Q: What surface of the target does the binder cover?

A: The binder, an antibody Fv, lies along a helix near the C-terminus of an HTH arsR-type domain-containing protein from Spirochaetales, and reaches onto a neighboring patch of strand and loop. All structures and binding outcomes here are computed predictions, not experimental measurements.

Q: The target sequence is: MSDLNTFFNLASDETRLRLIILLSQEELCVCQLCGILNLSQPKVSKHLAKLRAAEYVKTKQKGKFIFYSLNIKNTIITNMIKDIFLHLKEYPSLKEDNNRLAIKDTFLTMCTCNTNF

The starting antibody, numbered sequentially along each chain, is: VH: QVQLVQSGGGVVQPRRSLRLSCAASGFTVGSSAMHWVRQAPGKGLEWVAVISARRDYAYYADSVKGRFTVSRDNSKNTLYLQMNSLRAEDTSVYYCARFRYRVDEESDGLKLDVTWGQGTLVTVSS VL: QPVLTQPPSASGSPGQRVTISCSGSSSNAMKSYVNWYQQLPGTAPKLLIYSNDQRPSGVPDRFSGSKSGTSASLAISGLQSEDEAVYYCAAPDRKLLPAEVFGGGTKLTVL

This is the structural model for those sequences.
């Protein structure tokens, strides 16, 4: 029960929901997330820190870059995430994020991706 | 080995159309963003267009927006540039290119893999 | 409106060191990593330096790159006659993603 309440509390924020949907698809660094979401690094980093504190994301260092991936094992939650993904076209912000994910590599060159929280 | 082989250039009158082809080998054309870059005679390089990996989203330079269309055919592993309403200032050598940025765990920086096609001359003259 | 400015020409004698500059007109233009391309006459460009200062396999170590603030630089030491080419700096366009922006090019003459 408490892991469901934690998930719903975290996912109630639009930015954190967008992060969860993106990270369910690919391993991404902060710079890529900022570019895809078109949001400032302080805002994205703040929300990533909340997801990391709940252990919903994990990190891997690759050279100077810190990459994030989803770390959710609850099948009820992962099935909800999959269902949201199947309906992206009904949610313009999520659809646009998915479009920009297709060009994720261009964002690697725009800022430092080695910043920890 | 990644390779890009171009075809389809030539001399064309203004306001007419031409389609350039860029055949890929050593990778699937849909797996990477693919670019067109042009160079007018005696001038520098000018980026023209890109098509994204997998989802076929395209972006264009302002100078060609609305006249040029980038596309690909995965069954032929080929990238296309459809050029409509051609103008004299479109006269250039056209390159297809793959610019692939990635992180390498063994280096402190970004890796960049670059492949250029051999170039195709398009001359727009009356 | 090129975002990246290069001198139109440079020259040096064999064995000398030549430096080619690349500068952005705004600080945002130079926040990205900078790449350098060599273009020999009649050929497609070739990647010479990537990520400011990294050499691809097969590029001699007499070619080096650096970046500081709003400026990037390509240096060629031990200049050779085959280095006569046009050199372009390039970076991603931060406004027109995922576009690449090229400098105007520098024609290097080996005297």

The first change is heavy-chain V103F, in CDR-H3. What does the valine touch, and what happens?

A: It rests against target K62, F65, F67 and L108. With phenylalanine, predicted binding is reduced, and no reliable pose emerges. The ring may be too bulky for this largely hydrophobic patch. The starting design remains the current lead.

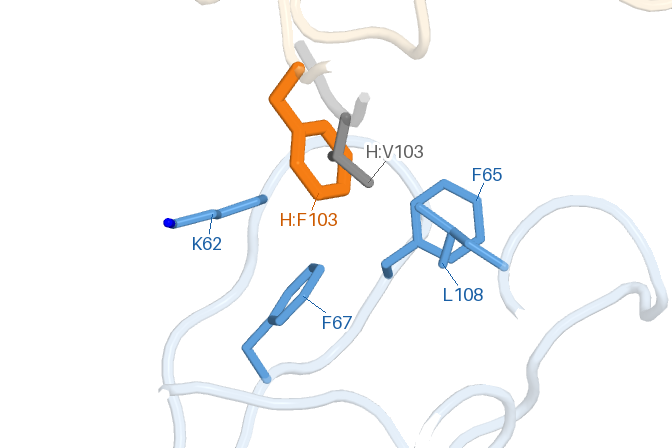
Heavy-chain V103F beside target K62, F65, F67 and L108, with the old side chain gray, the new one orange and target residues blue. Here and below, any dashes link polar atoms that lie close in one sampled model; the discussion ignores those that don't recur across predictions.

Q: What about heavy-chain S32Y and E105D with light-chain K31G and R94Q?

A: Heavy-chain S32 has no stable contact, while E105 lies against target K62. Light-chain K31 grazes target M110, and light-chain R94 contacts that methionine and hydrogen-bonds to its backbone. The variant ranks lower. Its placement is uncertain, so contacts cannot identify the cause.

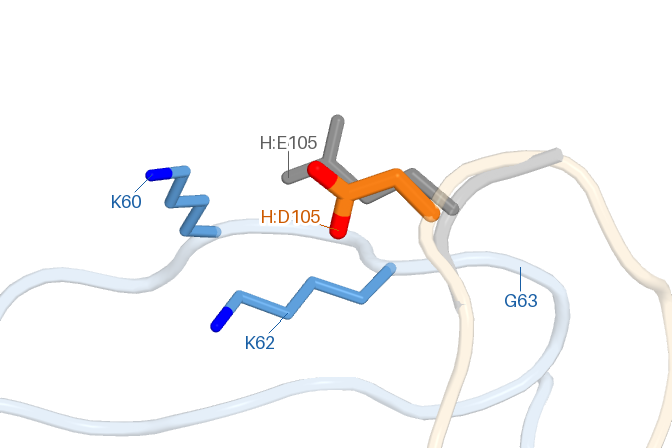
Heavy-chain E105D near target K60, K62 and G63.

Q: And heavy-chain E105Q, D108W and L110E with light-chain K31E?

A: Heavy-chain E105 and D108 meet target K62 and K64 respectively, heavy-chain L110 covers target F65, L108 and T109, and light-chain K31 skims target M110. The predicted effect is negative, with no dependable pose. Putting a charge against hydrophobic residues may be costly, but L110E is not tested alone.

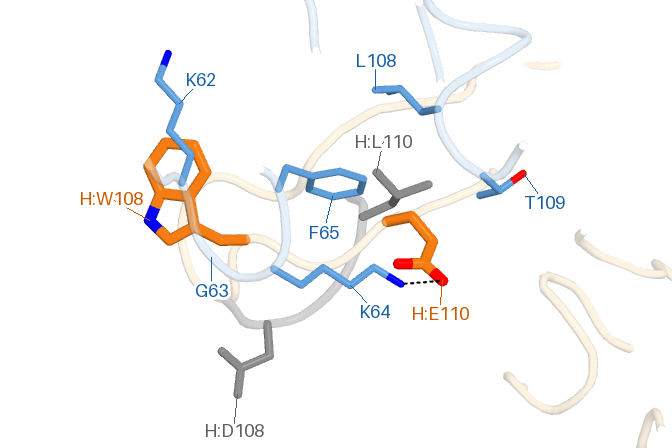
Heavy-chain L110E and D108W with target K64, F65, L108 and T109.

Q: What does light-chain P92L do?

A: This CDR-L3 proline sits against target T109. Predicted binding is greatly improved, and the variant becomes the current lead. Leucine spans target T106, T109 and M110, and the backbone of light-chain Y33 gains a hydrogen bond to target T109, although light-chain R94 loses its hold on target M110. The longer nonpolar side chain probably fills space along the helix that proline leaves open.

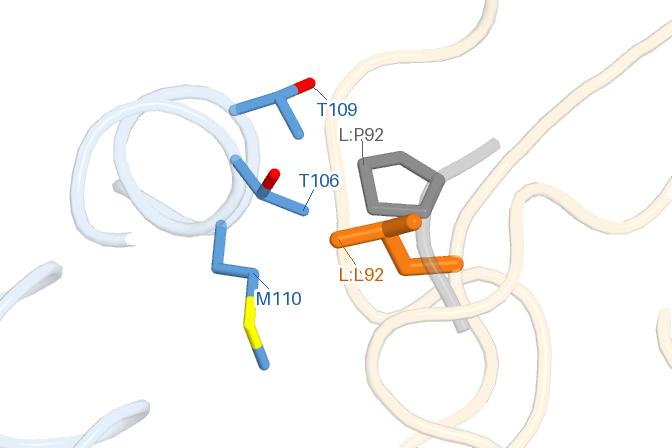
Light-chain P92L against target T106, T109 and M110, with the old binder laid onto the new pose.

Q: How does light-chain S32E fare?

A: In the current lead, this CDR-L1 serine nestles against target T109 and M110. Glutamate is computed to be strongly unfavorable, and the antibody cannot be placed with confidence. The site likely has little room for a longer, charged side chain.

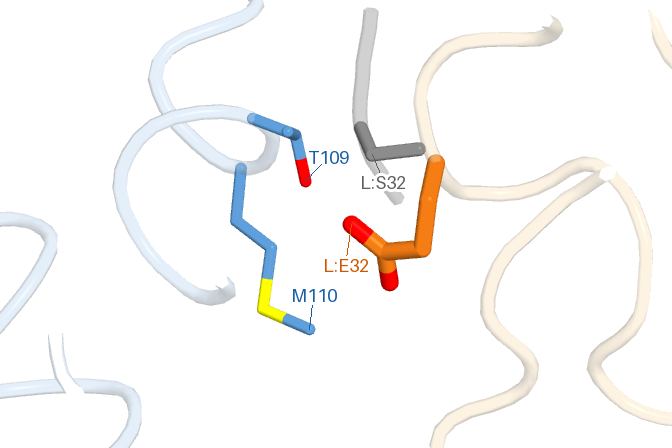
Light-chain S32E beside target T109 and M110.

Q: And heavy-chain R102Q?

A: This CDR-H3 arginine only brushes target L108. Predicted binding is essentially unchanged, so the change is not kept. Glutamine makes no lasting contact, and the added bond from light-chain Y33 to target T109 disappears. The arginine seems to contribute little.

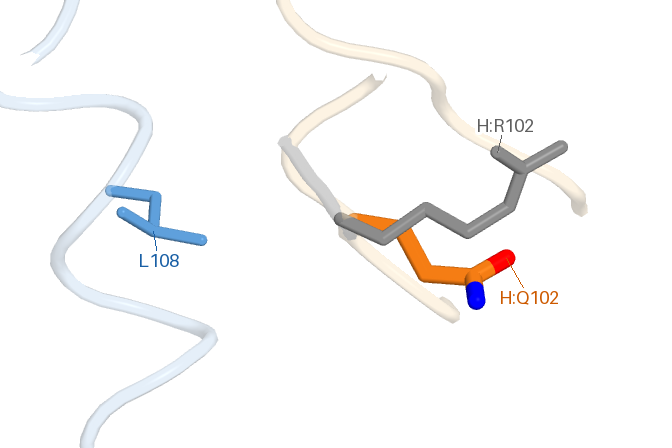
Heavy-chain R102Q near target L108.

Q: What happens with heavy-chain A53F, Y59H and R102F plus light-chain S32N?

A: Heavy-chain A53 and R102 graze target A102 and L108 respectively, heavy-chain Y59 leans on target I103, and light-chain S32 meets target T109 and M110. The combination is expected to reduce affinity. The pose shifts: heavy-chain F53 settles on target A102 and heavy-chain Y57 moves from target N99 to I103, but heavy-chain H59 and light-chain N32 largely disengage. Light-chain Y33 loses its backbone bonds to target T109, which may outweigh the new packing.

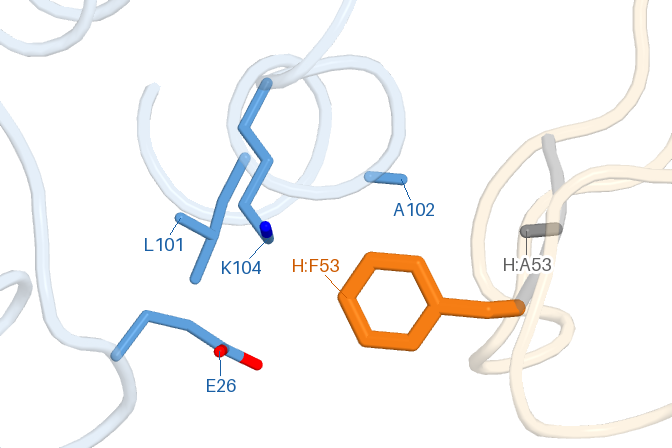
Heavy-chain A53F among target E26, L101, A102 and K104.

Q: What about light-chain R94L?

A: The arginine now lightly touches target N38, L39 and S40. The variant ranks lower. Leucine reaches target F107 and M110, but heavy-chain Y59 leaves target I103, and target T109 loses its packing with light-chain L92 and a hydrogen bond from light-chain Y33. The local gain apparently comes at the expense of fit elsewhere.

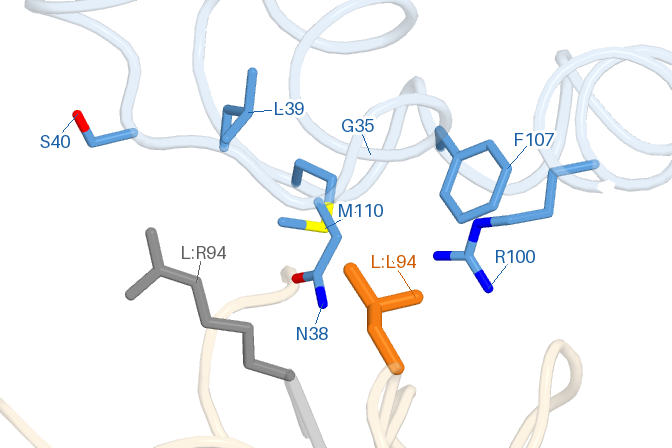
Light-chain R94L with target N38, L39, S40, F107 and M110.

Q: And heavy-chain L110I?

A: The leucine covers target F65, L108 and T109. The predicted effect is about neutral, and leucine stays. Isoleucine retains target F65 and L108 but not T109, while light-chain Y33 picks up target T112. Similar size and hydrophobicity probably let either side chain serve.

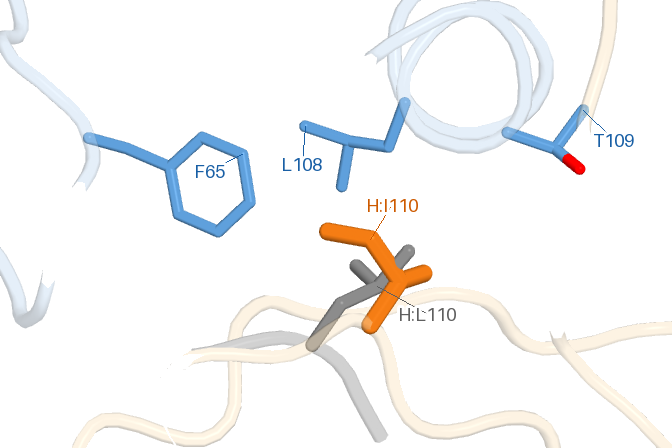
Heavy-chain L110I against target F65, L108 and T109.

Q: What comes of the charge reversal heavy-chain D108K?

A: The aspartate has only a glancing contact with target K64 in the current lead. The variant ranks about the same and is not adopted. Lysine skims the same residue, and heavy-chain E105 loses target K62. Charge at this position appears to matter little.

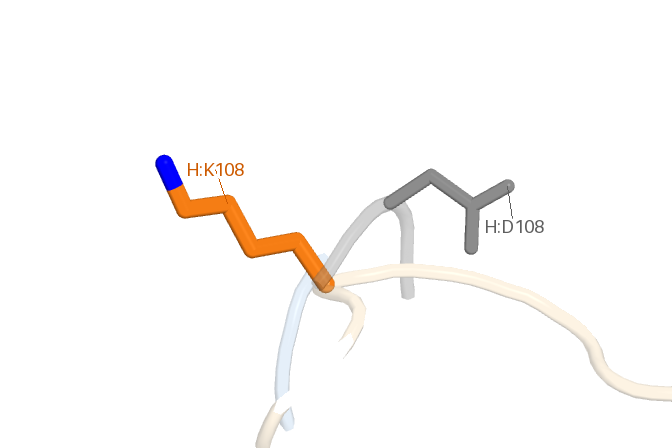
Heavy-chain D108K, with no target residue near enough to be drawn.

Q: How about heavy-chain S52R, G109L and L110F with light-chain L97Y?

A: Heavy-chain S52 sits on target A102, heavy-chain G109 grazes target F65, and heavy-chain L110 covers target F65, L108 and T109. Light-chain L97 contacts target F107 and M110. Predicted binding is sharply reduced, with no trustworthy pose. Every change adds bulk, so crowding is plausible, though none can be singled out.

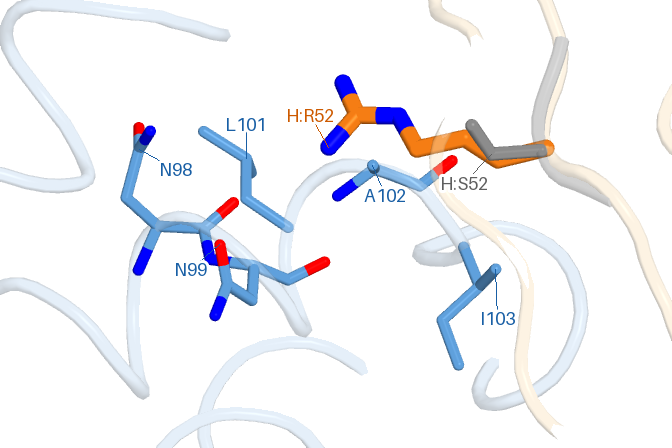
Heavy-chain S52R near target N98, N99, A102 and I103, with the variant laid onto the earlier design's pose.

Q: And heavy-chain R55K?

A: This CDR-H2 arginine brushes target N98, L101 and A102. Predicted binding is about unchanged, and arginine stays. Lysine grazes only target N98. Exchanging positive side chains at such a loose contact probably disturbs little.

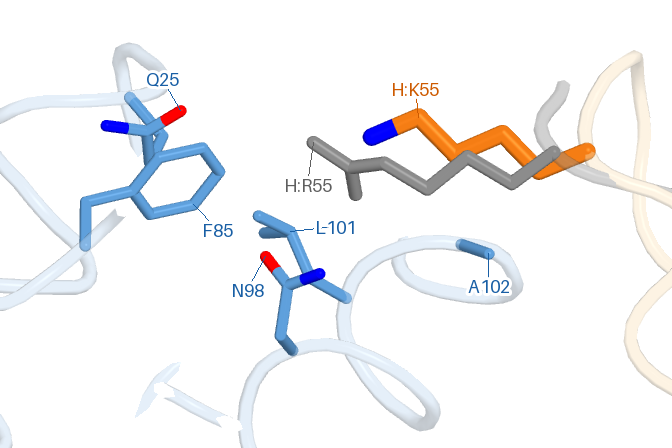
Heavy-chain R55K near target N98, L101 and A102.

Q: What about heavy-chain Y57W and V103N with light-chain S32K and R94Q?

A: Heavy-chain Y57 rests on target N99, and heavy-chain V103 on target K62, F65, F67 and L108. Light-chain S32 meets target T109 and M110, while light-chain R94 skims target N38 through S40. The variant ranks far lower and has no reliable pose. A polar amide in the hydrophobic patch and a long lysine in the serine's place could both contribute.

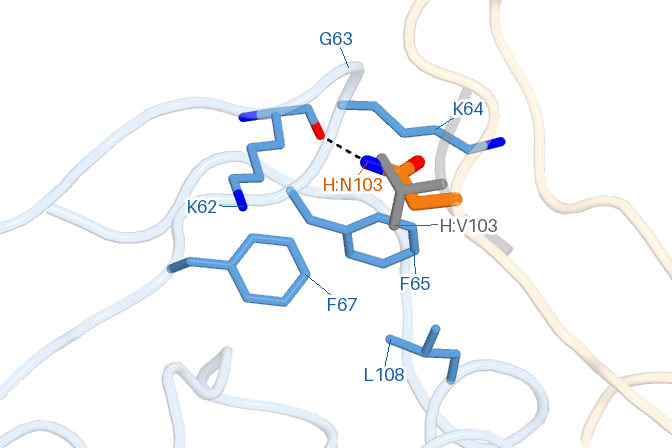
Heavy-chain V103N with target K62, F65, F67 and L108.

Q: How do heavy-chain V103I and D108G fare with light-chain K31N and K95S?

A: Heavy-chain V103 occupies that same patch, and heavy-chain D108 grazes target K64. Light-chain K31 brushes target M110, and light-chain K95 has no stable contact. The set is expected to enhance affinity, and all four changes join light-chain P92L in the current lead.

Heavy-chain I103 concentrates on target F65 and F67, and heavy-chain G108 forms a backbone-to-backbone hydrogen bond with target K64. The changed light-chain residues remain peripheral. Light-chain Y33 gains target T112, while heavy-chain E105 releases target K62. Isoleucine may fit the rings better, and glycine may let the loop approach, but neither change is isolated.

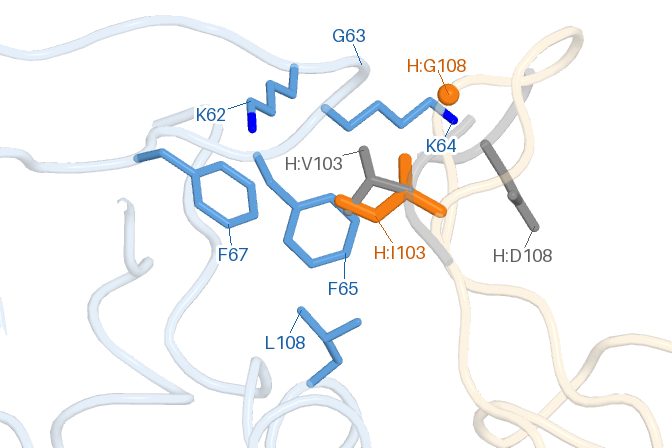
Heavy-chain V103I and D108G with target K62, K64, F65 and F67.

Q: And heavy-chain I103L with light-chain S32A, Y33N and L97I?

A: Heavy-chain I103 contacts target F65 and F67, and light-chain S32 meets target T109 and M110. Light-chain Y33 lies across target T109, C111 and T112, bonding to the backbones of the first two. Light-chain L97 touches target G35, F107 and M110.

The variant is computed to be unfavorable. Heavy-chain L103 and light-chain A32 preserve their positions' contacts, but light-chain N33 holds only target T109, and light-chain I97 disengages. Those losses likely outweigh scattered gains elsewhere.

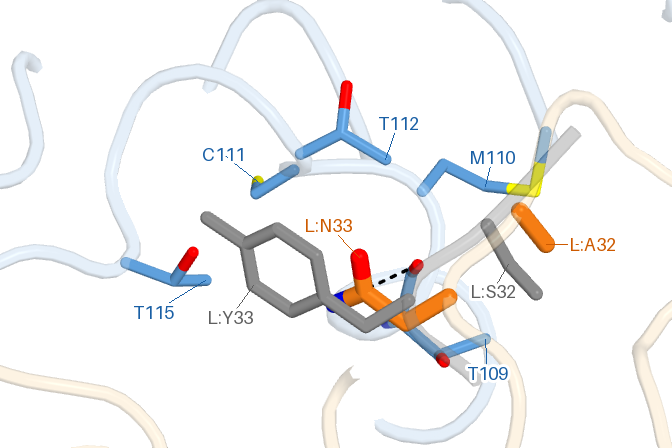
Light-chain Y33N and S32A beside target T109, M110, C111 and T112.

Q: What happens with heavy-chain R55T, Y101L and G109Q plus light-chain S32V?

A: Heavy-chain R55 now hydrogen-bonds to the backbone of target N98, heavy-chain Y101 rests on target T106 and T109, and heavy-chain G109 skims target K64 and F65. Light-chain S32 meets target T109 and M110.

The predicted effect is strongly negative. Heavy-chain L101 contacts target D105, L108 and T109, but the other new residues make little or no contact. Target T109 loses its backbone bond with light-chain Y33 and its packing with light-chain L92. A loosened hold on the helix may explain the drop, whichever change causes it.

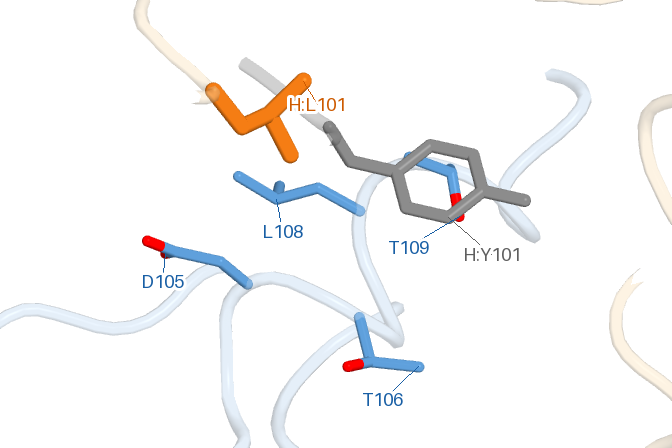
Heavy-chain Y101L against target D105, T106, L108 and T109.

Q: And heavy-chain R55K, I103V and G108E with light-chain N31G?

A: Heavy-chain R55 and G108 bond to the backbones of target N98 and K64 respectively, heavy-chain I103 contacts target F65 and F67, and light-chain N31 grazes target M110. Predicted binding is reduced. Lysine loses the bond to target N98, while valine adds target L108. Glutamate keeps the bond to target K64 and touches G63, so that bond does not require glycine. The contacts do not clearly explain the decline.

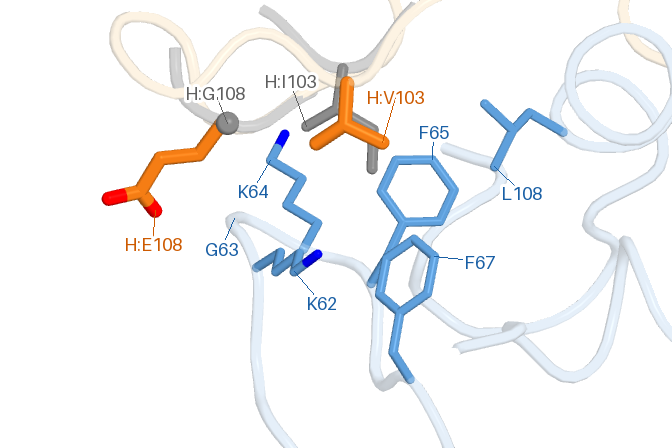
Heavy-chain I103V and G108E with target G63, K64, F65, F67 and L108.

Q: Which design ranks highest overall?

A: The one carrying heavy-chain V103I and D108G with light-chain K31N, P92L and K95S. Its predicted binding is greatly improved over the start, though confidence in its modelled interface is only moderate.

Its sequence is: VH: QVQLVQSGGGVVQPRRSLRLSCAASGFTVGSSAMHWVRQAPGKGLEWVAVISARRDYAYYADSVKGRFTVSRDNSKNTLYLQMNSLRAEDTSVYYCARFRYRIDEESGGLKLDVTWGQGTLVTVSS VL: QPVLTQPPSASGSPGQRVTISCSGSSSNAMNSYVNWYQQLPGTAPKLLIYSNDQRPSGVPDRFSGSKSGTSASLAISGLQSEDEAVYYCAALDRSLLPAEVFGGGTKLTVL

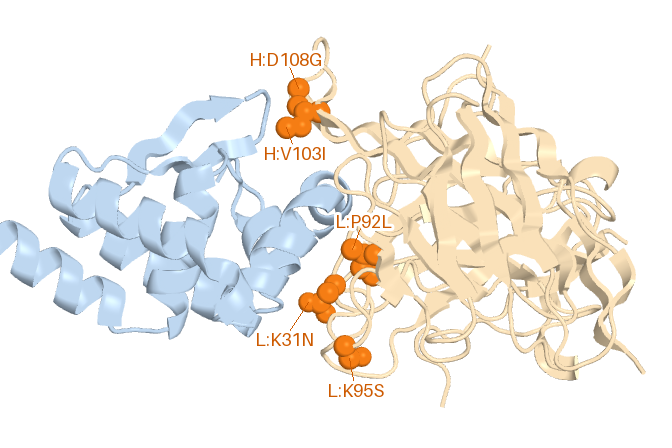
The whole final complex, with the target pale blue, the binder pale orange and side chains that differ from the start as orange spheres.

Q: What does this target want from a binder?

A: The predictions favor close nonpolar packing around target T106, F107, T109 and M110. Leucine at light-chain 92 has the clearest support. Around it, they favor a small serine at light-chain 32 and, judging from combined changes, tyrosine at light-chain 33 and leucine at light-chain 97. Heavy-chain Y101 shares this surface, while heavy-chain S52, R55, Y57 and Y59 hold the earlier part of the helix through packing and hydrogen bonds.

For target F65, F67 and L108, they favor medium aliphatic side chains: isoleucine or perhaps valine at heavy-chain 103, and leucine or isoleucine at heavy-chain 110. The top design also has a backbone bond from heavy-chain 108 to target K64.

They disfavor phenylalanine at heavy-chain 103, glutamate at light-chain 32 and leucine at light-chain 94. Less certainly, they argue against polar residues in the hydrophobic patch, added bulk at several contacts at once, and changes that break the backbone-to-backbone bond between light-chain Y33 and target T109.